Researcher: The target is a solute-binding protein family 3/N-terminal domain-containing protein from Kiloniella.

Its sequence is: MYSNKAKVHHGIAIDITREAFSRLGITVINAPPLPWNRMLRQLENGELDLLLGAYWTSERAQIYSYTEPLVQEEIAIFVRQGEEFPLNSLDDLVGLIGLRPMGGSYGEEFDHYAEKYLNIHGVKENGTLELLQTGRADYAVLSRYDGIADLHETGNLGQINDLPWPVASNDVHLMMSRASPCYYLLDEINKTIRDLHKEGFTDQLEARYLQIN

The starting minibinder is: MITEEELKEYRRLKRKYGIIQLPVYDGDGDDPDDDDIDNFLNVFVNVNVEKIPPEDLERFLELAEKYFDQLRQ

The predicted pose of the binder on its target:
């Protein structure tokens, strides 16, 4: 099982990938260490075969082949208990003060809307929901998985609640080089991912990571 | 320098055994945030390598070293 230092949906994606590689007998041998800034180009050229945990973008989909989704990440709004408000569109957040973990994208549509119309402040990791508790902001926006896991760990379930409507829903994929000598494995990887979802493997992982009793 | 015949053999071994090469980051783990790539570096290290006959694994590693040394130039 993946370390709880990482985001919950990352751990789920890793465990699904591990099970898929196991079922297919896929061998992983790591490339010698390479500079970070070259990885996408090397993937394009077939020097690397796969990146794990990639979000989909239209630009990347023109160059690389995405697998079936490993896991879906919902981005949710969290509020202090008793301060829930109707949320049916991004417009409902206009005029409110939000908090989010610093870094990362919640998807092109949300990011663009937030930059233009919303007032969201970045918080250094692991402090977003604690800061919400202090009353300085109206909401927090973060991964539903990560937020619920944090509320469990800190004993704040019931004091902060997530709103049902997700402001974004992003899939996490494997992203495969179209130039890979192993490209023939793509269809079998996809079938295995679909089988794992159909079998309820993903549901079992979700329950374990969120420690649902 | 890897020859054309050596590169062909490298790719043949990858196809034969389904060898997937994933990136390994050699830094200290203080990457800049990269919103374009949310990937899980260094998670899978040498998985299922024991299934490969030792002679073929040794040959593959030799060829991979030559190839990536050339790419670093």
């Amino acid at each position: 099982m993946y370390s709880n230092k990482a985001k919950v949906h990352h751990g789920i994606a890793i465990d699904i990938t591990r099970e898929a590689f196991s079922r297919l007998g896929i061998t992983v041998i790591n490339a010698p260490p390479l500079p970070w800034n070259r990885m996408l180009r090397q993937l394009e050229n077939g020097e690397l075969d796969l990146l794990l945990g990639a979000y989909w973008t239209s630009e990347r989909a023109q160059i690389y082949s995405y697998t079936e989704p490993l896991v879906q990440e919902e981005i949710a709004i969290f509020v202090r208990q008793g301060e829930e408000f109707p949320l049916n569109s991004l417009d409902d957040l206009v005029g409110l003060i939000g908090l989010r973990p610093m870094g990362g994208s919640y998807g092109e549509e949300f990011d663009h809307y937030a930059e233009k119309y919303l007032n969201i402040h970045g918080v250094k990791e692991n402090g977003t929901l604690e800061l919400l508790q202090t009353g300085r902001a109206d909401y927090a926006v973060l991964s539903r998985y990560d937020g619920i896991a944090d509320l469990h760990e800190t004993g704040n379930l019931g004091q902060i609640n997530d709103l049902p409507w997700p402001v974004a829903s992003n899939d996490v994929h494997l992203m495969m080089s179209r130039a890979s000598p192993c490209y023939y494995l793509l269809d079998e990887i996809n079938k295995t991912i679909r089988d794992l979802h159909k079998e309820g493997f993903t549901d079992q992982l979700e329950a374990r990571y969120l420690q649902i009793n | 320098m890897i020859t054309e015949e050596e590169l062909k053999e490298y790719r043949r071994l990858k196809r034969k055994y389904g060898i997937i090469q994933l990136p390994v980051y050699d830094g200290d783990g203080d990457d800049p945030d990269d919103d374009d790539i949310d990937n899980f570096l260094n998670v899978f290290v040498n998985v299922n390598v024991e299934k490969i006959p030792p002679e073929d694994l040794e040959r593959f590693l030799e060829l991979a070293e030559k190839y990536f040394d050339q790419l670093r130039q």

Modeller: All the structures and binding effects discussed here are computed predictions, not measurements.

Researcher: The first design is N46->S, in a binder loop where the asparagine makes a backbone hydrogen bond to target N30. Is that positive, negative or null for predicted affinity?

Modeller: Negative, most likely. The binder shifts, and serine loses that bond and only grazes target I26 and T27. Asparagine may help hold the loop in position, so it stays.

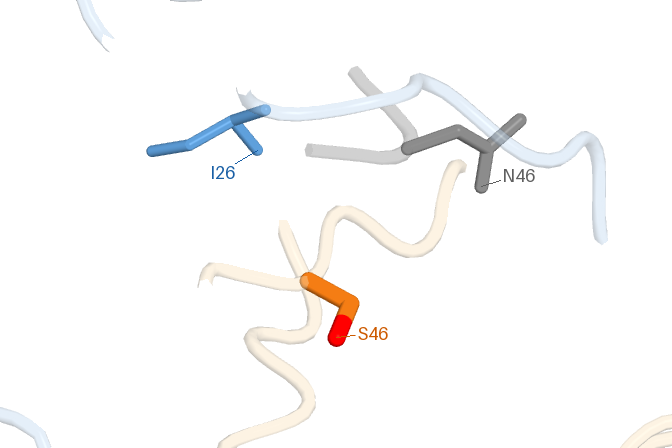
Binder N46->S near target I26, with the old side chain gray, the new one orange and target residues blue. In every panel, a dashed line is a polar contact in that particular model; the description keeps to bonds found in a majority of the models.

Researcher: Binder loop residue V43 rests against target I14. Summarise the binding consequence of V43->I.

Modeller: Reduced binding is predicted. Isoleucine lies against target V28 instead, which suggests that its extra carbon fits poorly in valine's place.

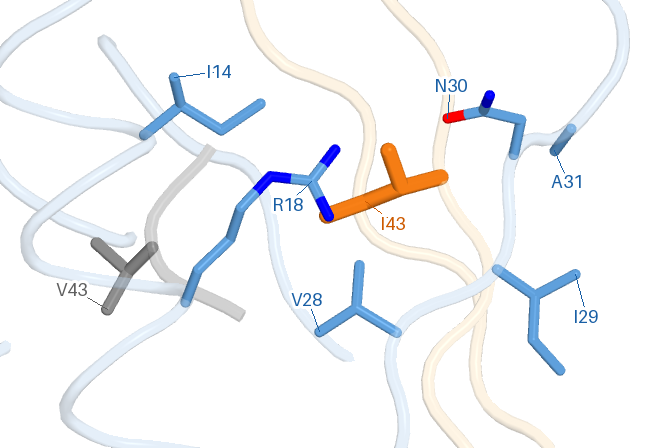
Binder V43->I among target I14, R18, V28 and N30.

Researcher: In the same loop, V47 touches target V28 and pairs backbones with it. Does V47->G enhance affinity over the working design?

Modeller: No, predicted affinity is comparable. The binder repositions, and glycine pairs with the backbone of target G25. New contacts elsewhere may offset the lost packing. Valine is retained.

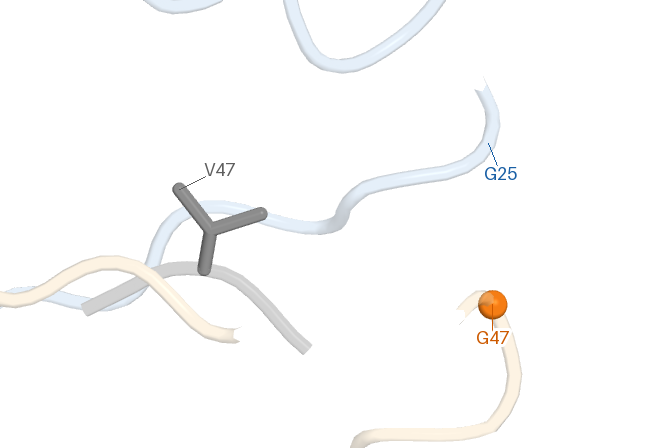
Binder V47->G beside target G25.

Researcher: I19, just before the binder's strand, packs against target T27 and I29. Is I19->T an upgrade?

Modeller: No, a large predicted downgrade. This variant cannot be placed reliably on the target, so its contacts offer no explanation. Possibly the smaller, polar threonine gives the strand too little hydrophobic support.

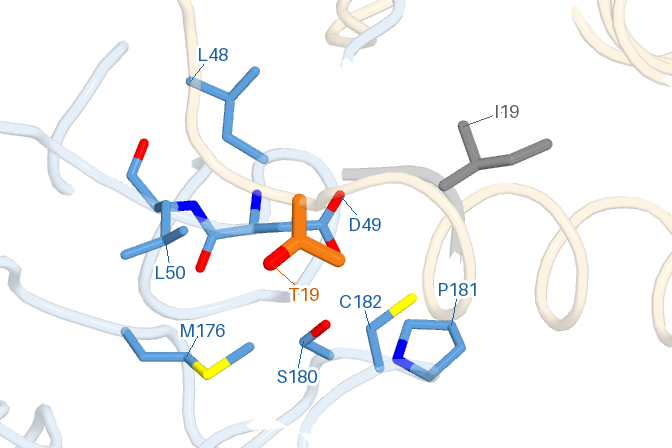
Binder I19->T overlaid on the working design's pose, with target L48, D49, L50 and C182.

Researcher: On the strand itself, binder Q21 hydrogen-bonds to target D49 through its backbone. Does Q21->L make a better or a worse binder?

Modeller: A better binder, by prediction, and this becomes the working design. In a shifted pose, leucine keeps a backbone bond to target D49 and packs against I29, A31 and L48, while binder L22 gains backbone pairing with target I29. A nonpolar side chain probably suits this hydrophobic patch better than an amide.

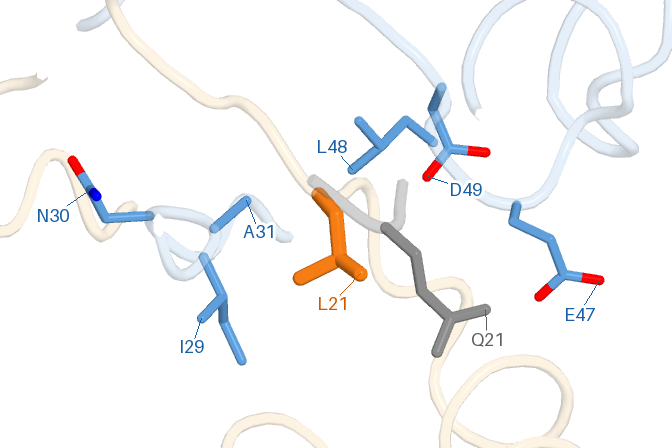
Binder Q21->L among target I29, A31, L48 and D49.

Researcher: Binder loop residue N48 hydrogen-bonds to the backbones of target F21 and I26, touches G25 and I26, and makes a backbone bond to T27. Does binding survive N48->Q intact?

Modeller: No, it is predicted to weaken. Glutamine still touches target G25 but bonds to S22 in place of the former partners. The longer side chain seems to carry the amide past its best position.

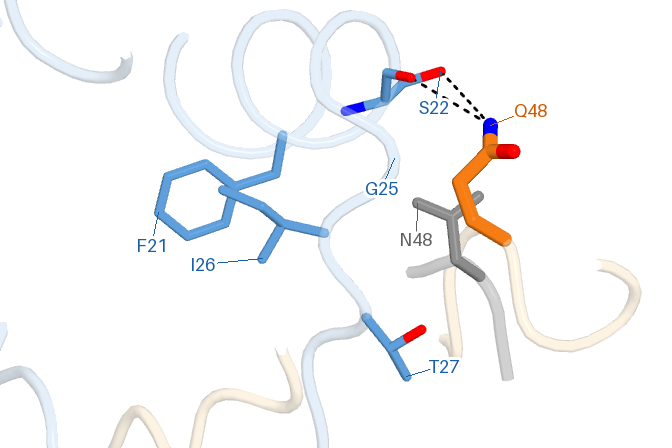
Binder N48->Q beside target F21, S22, G25, I26 and T27.

Researcher: Binder L21 now lies against target I29, A31 and L48. How would you rate L21->M for affinity?

Modeller: Null, according to the prediction. Methionine drops the contact with target L48 but keeps I29, A31 and backbone bonding to D49. Another sizeable nonpolar side chain apparently does the same job. Leucine stays.

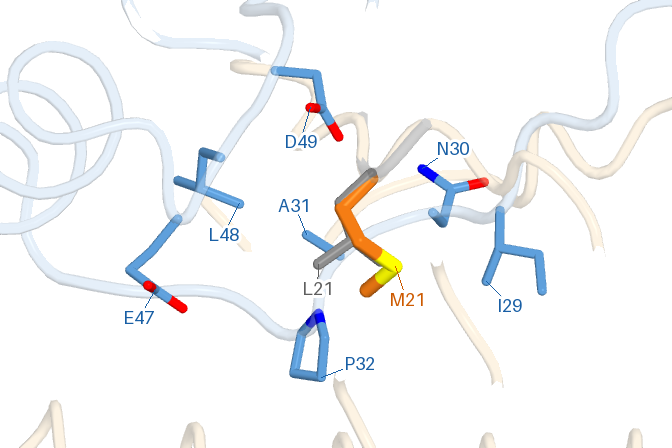
Binder L21->M among target I29, A31, L48 and D49.

Researcher: Further along the strand, P23 contacts target A31, M39, L48 and L51 and pairs backbones with L52. What does P23->L do to binding?

Modeller: Enhanced binding is predicted, and L23 joins L21 in the working design. The new leucine packs against target A31, P33 and L48 and pairs backbones with both L50 and L52. Proline has no backbone NH to donate, so replacing it probably lets the strand pair more fully while staying hydrophobic.

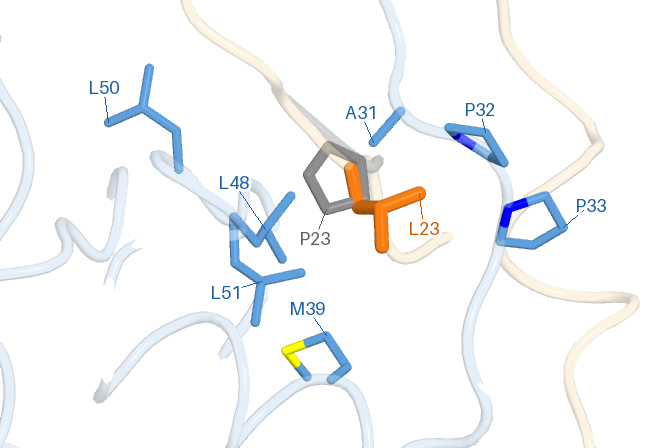
Binder P23->L among target A31, P33, M39, L48 and L50.

Researcher: Binder loop residue I52 only brushes target T27 and I29. Would I52->H be an upgrade?

Modeller: No, it is modelled as a downgrade, even though histidine packs against target T27 and hydrogen-bonds to it. Contacts elsewhere are both gained and lost, and they give no clear explanation.

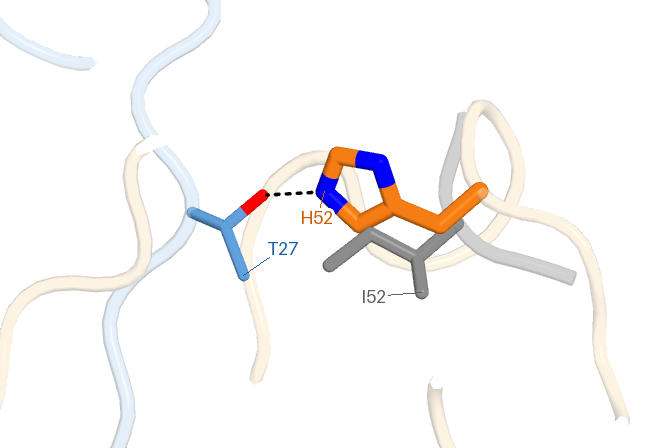
Binder I52->H next to target T27.

Researcher: Y67, on the binder's third helix, leans on target E47 and hydrogen-bonds to it. Is the binder better or worse with Y67->F?

Modeller: Far worse, in the prediction. Phenylalanine still touches target E47 but lacks the hydroxyl needed for the bond. That is the likely cost, although binder D34 also loses its bonds to target W36 and N37.

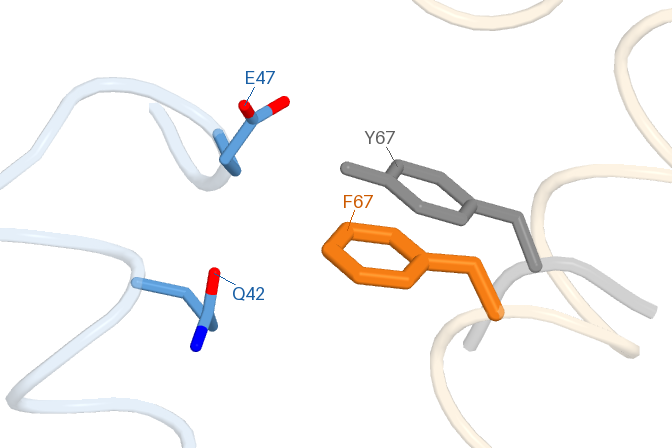
Binder Y67->F near target Q42 and E47.

Researcher: Binder strand residue I20 nestles among target I26, D49, L50, P181 and C182, pairing backbones with T27 and I29. Does binding hold up after I20->L?

Modeller: No, computed binding weakens. The pose moves, and leucine retains only target D49 and C182. The two side chains are the same size, so shape probably matters: isoleucine branches next to the backbone, which favors a strand and may fit this pocket better.

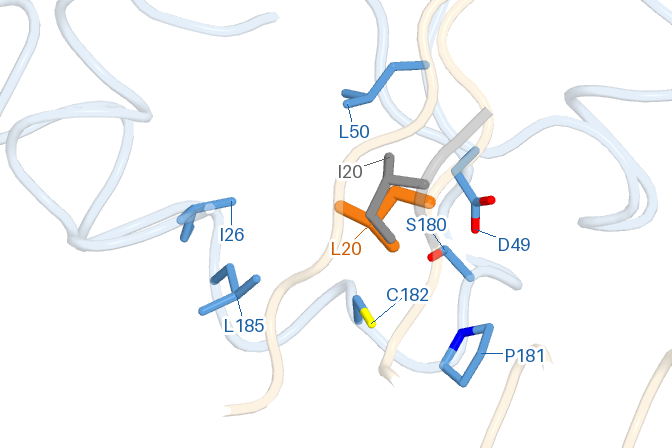
Binder I20->L among target I26, D49, L50, P181 and C182.

Researcher: In the loop after the strand, binder D26 touches target Y2 and hydrogen-bonds to Y2 and H10. Is D26->S positive, negative or null?

Modeller: Most likely null for predicted affinity. Serine loses those bonds and just skims target H10. They may be worth little because water can replace them. The working design keeps aspartate.

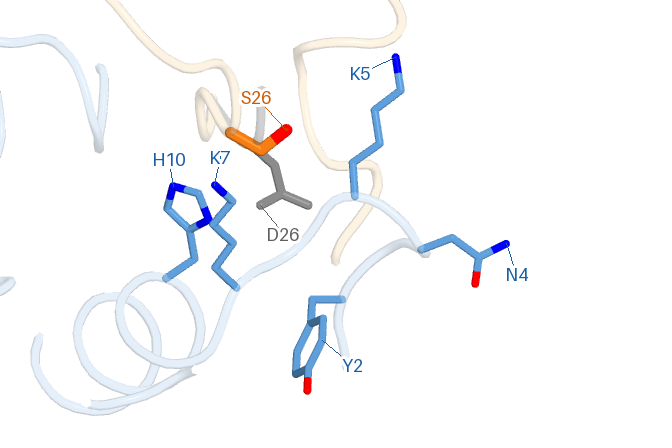
Binder D26->S near target Y2, K7 and H10.

Researcher: Binder loop residue V45 sits against target N30 and makes a backbone bond to it. Summarise the effect of V45->S.

Modeller: Reduced binding is expected. Serine makes only glancing contact with target V28 and N30. Valine's bulk may steady the loop where its backbone can form that bond.

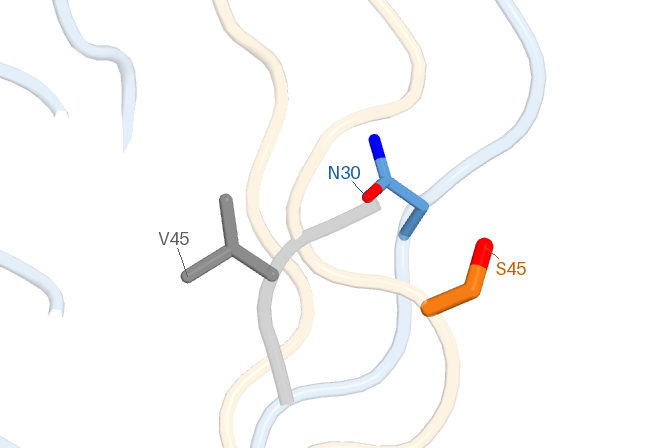
Binder V45->S beside target N30.

Researcher: Return to binder N48, with its bonds to target F21, I26 and T27. Does N48->D enhance affinity?

Modeller: No, it is predicted to be comparable, and asparagine stays. Aspartate keeps only the backbone bond to target T27. Since glutamine loses that bond and fares worse, a short side chain that preserves it may matter more than the amide.

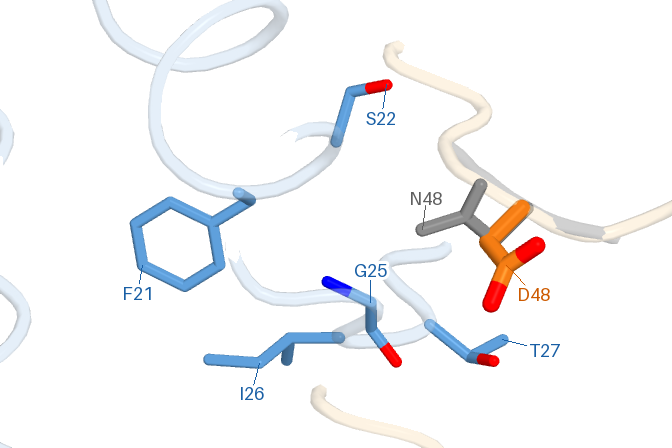
Binder N48->D beside target F21, G25, I26 and T27.

Researcher: Its loop neighbor V49 packs against target I29. Is V49->E an upgrade?

Modeller: No, a steep downgrade in predicted binding. Glutamate finds no stable partner, the binder shifts, and binder I19 and I20 lose contacts too. A charge probably sits badly in the hydrophobic cluster around target I29.

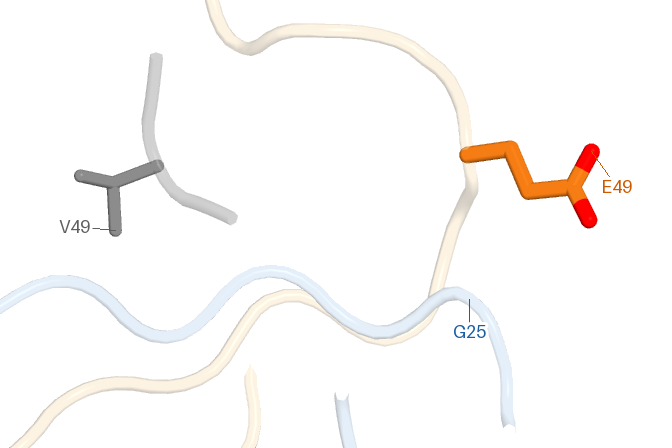
Binder V49->E with target G25.

Researcher: In the working design, L21 touches target I29 and A31 and pairs backbones with D49 and L50. Does L21->N give a better or a worse binder?

Modeller: A much worse one is predicted. Asparagine bonds to target D49 and L50 and touches L48, but it leaves I29 and A31 as the pose shifts. Leucine and methionine both fare better here than the amides, which points to a need for nonpolar packing.

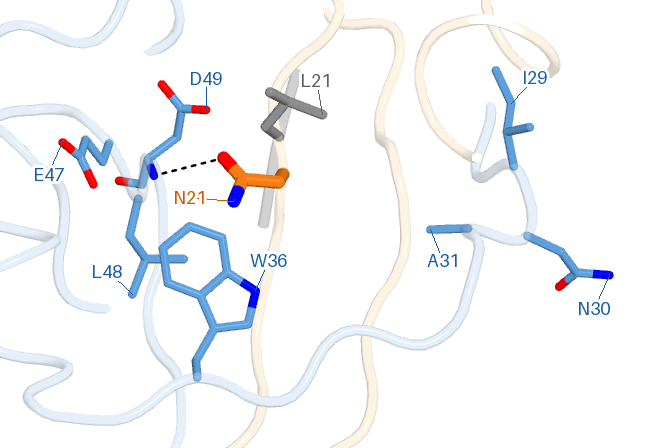
Binder L21->N among target I29, A31, L48 and D49.

Researcher: Which design ranks highest overall?

Modeller: The one carrying Q21->L and P23->L. Its predicted binding is far better than that of the starting design, and its interface is modelled with confidence.

Its sequence is: MITEEELKEYRRLKRKYGIILLLVYDGDGDDPDDDDIDNFLNVFVNVNVEKIPPEDLERFLELAEKYFDQLRQ

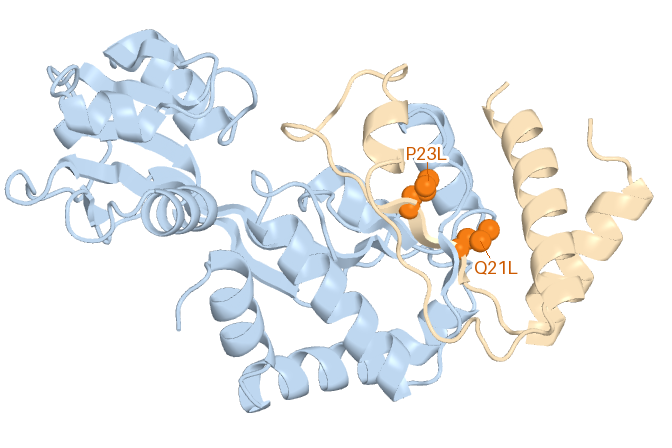
The whole final complex, with the target pale blue, the binder pale orange and the side chains from Q21->L and P23->L as orange spheres.

Researcher: What does this target want from a binder?

Modeller: The predictions favor a hydrophobic strand whose backbone pairs with target T27, I29 and A31 on one side and D49, L50 and L52 on the other. On the binder, that means isoleucine at 20, leucine or methionine at 21, and leucine rather than proline at 23. Around the strand, they favor nonpolar I19 and V49 against target I29, and a tyrosine at 67 that can bond to target E47. The binder's loop does best with V43, V45, N46 and I52 left alone and asparagine or aspartate at 48, while serine at 26 and glycine at 47 are tolerated.

The substitutions most worth avoiding, judging by the predicted losses, put polar or charged side chains at binder positions 19, 21 or 49, or remove the hydroxyl at 67.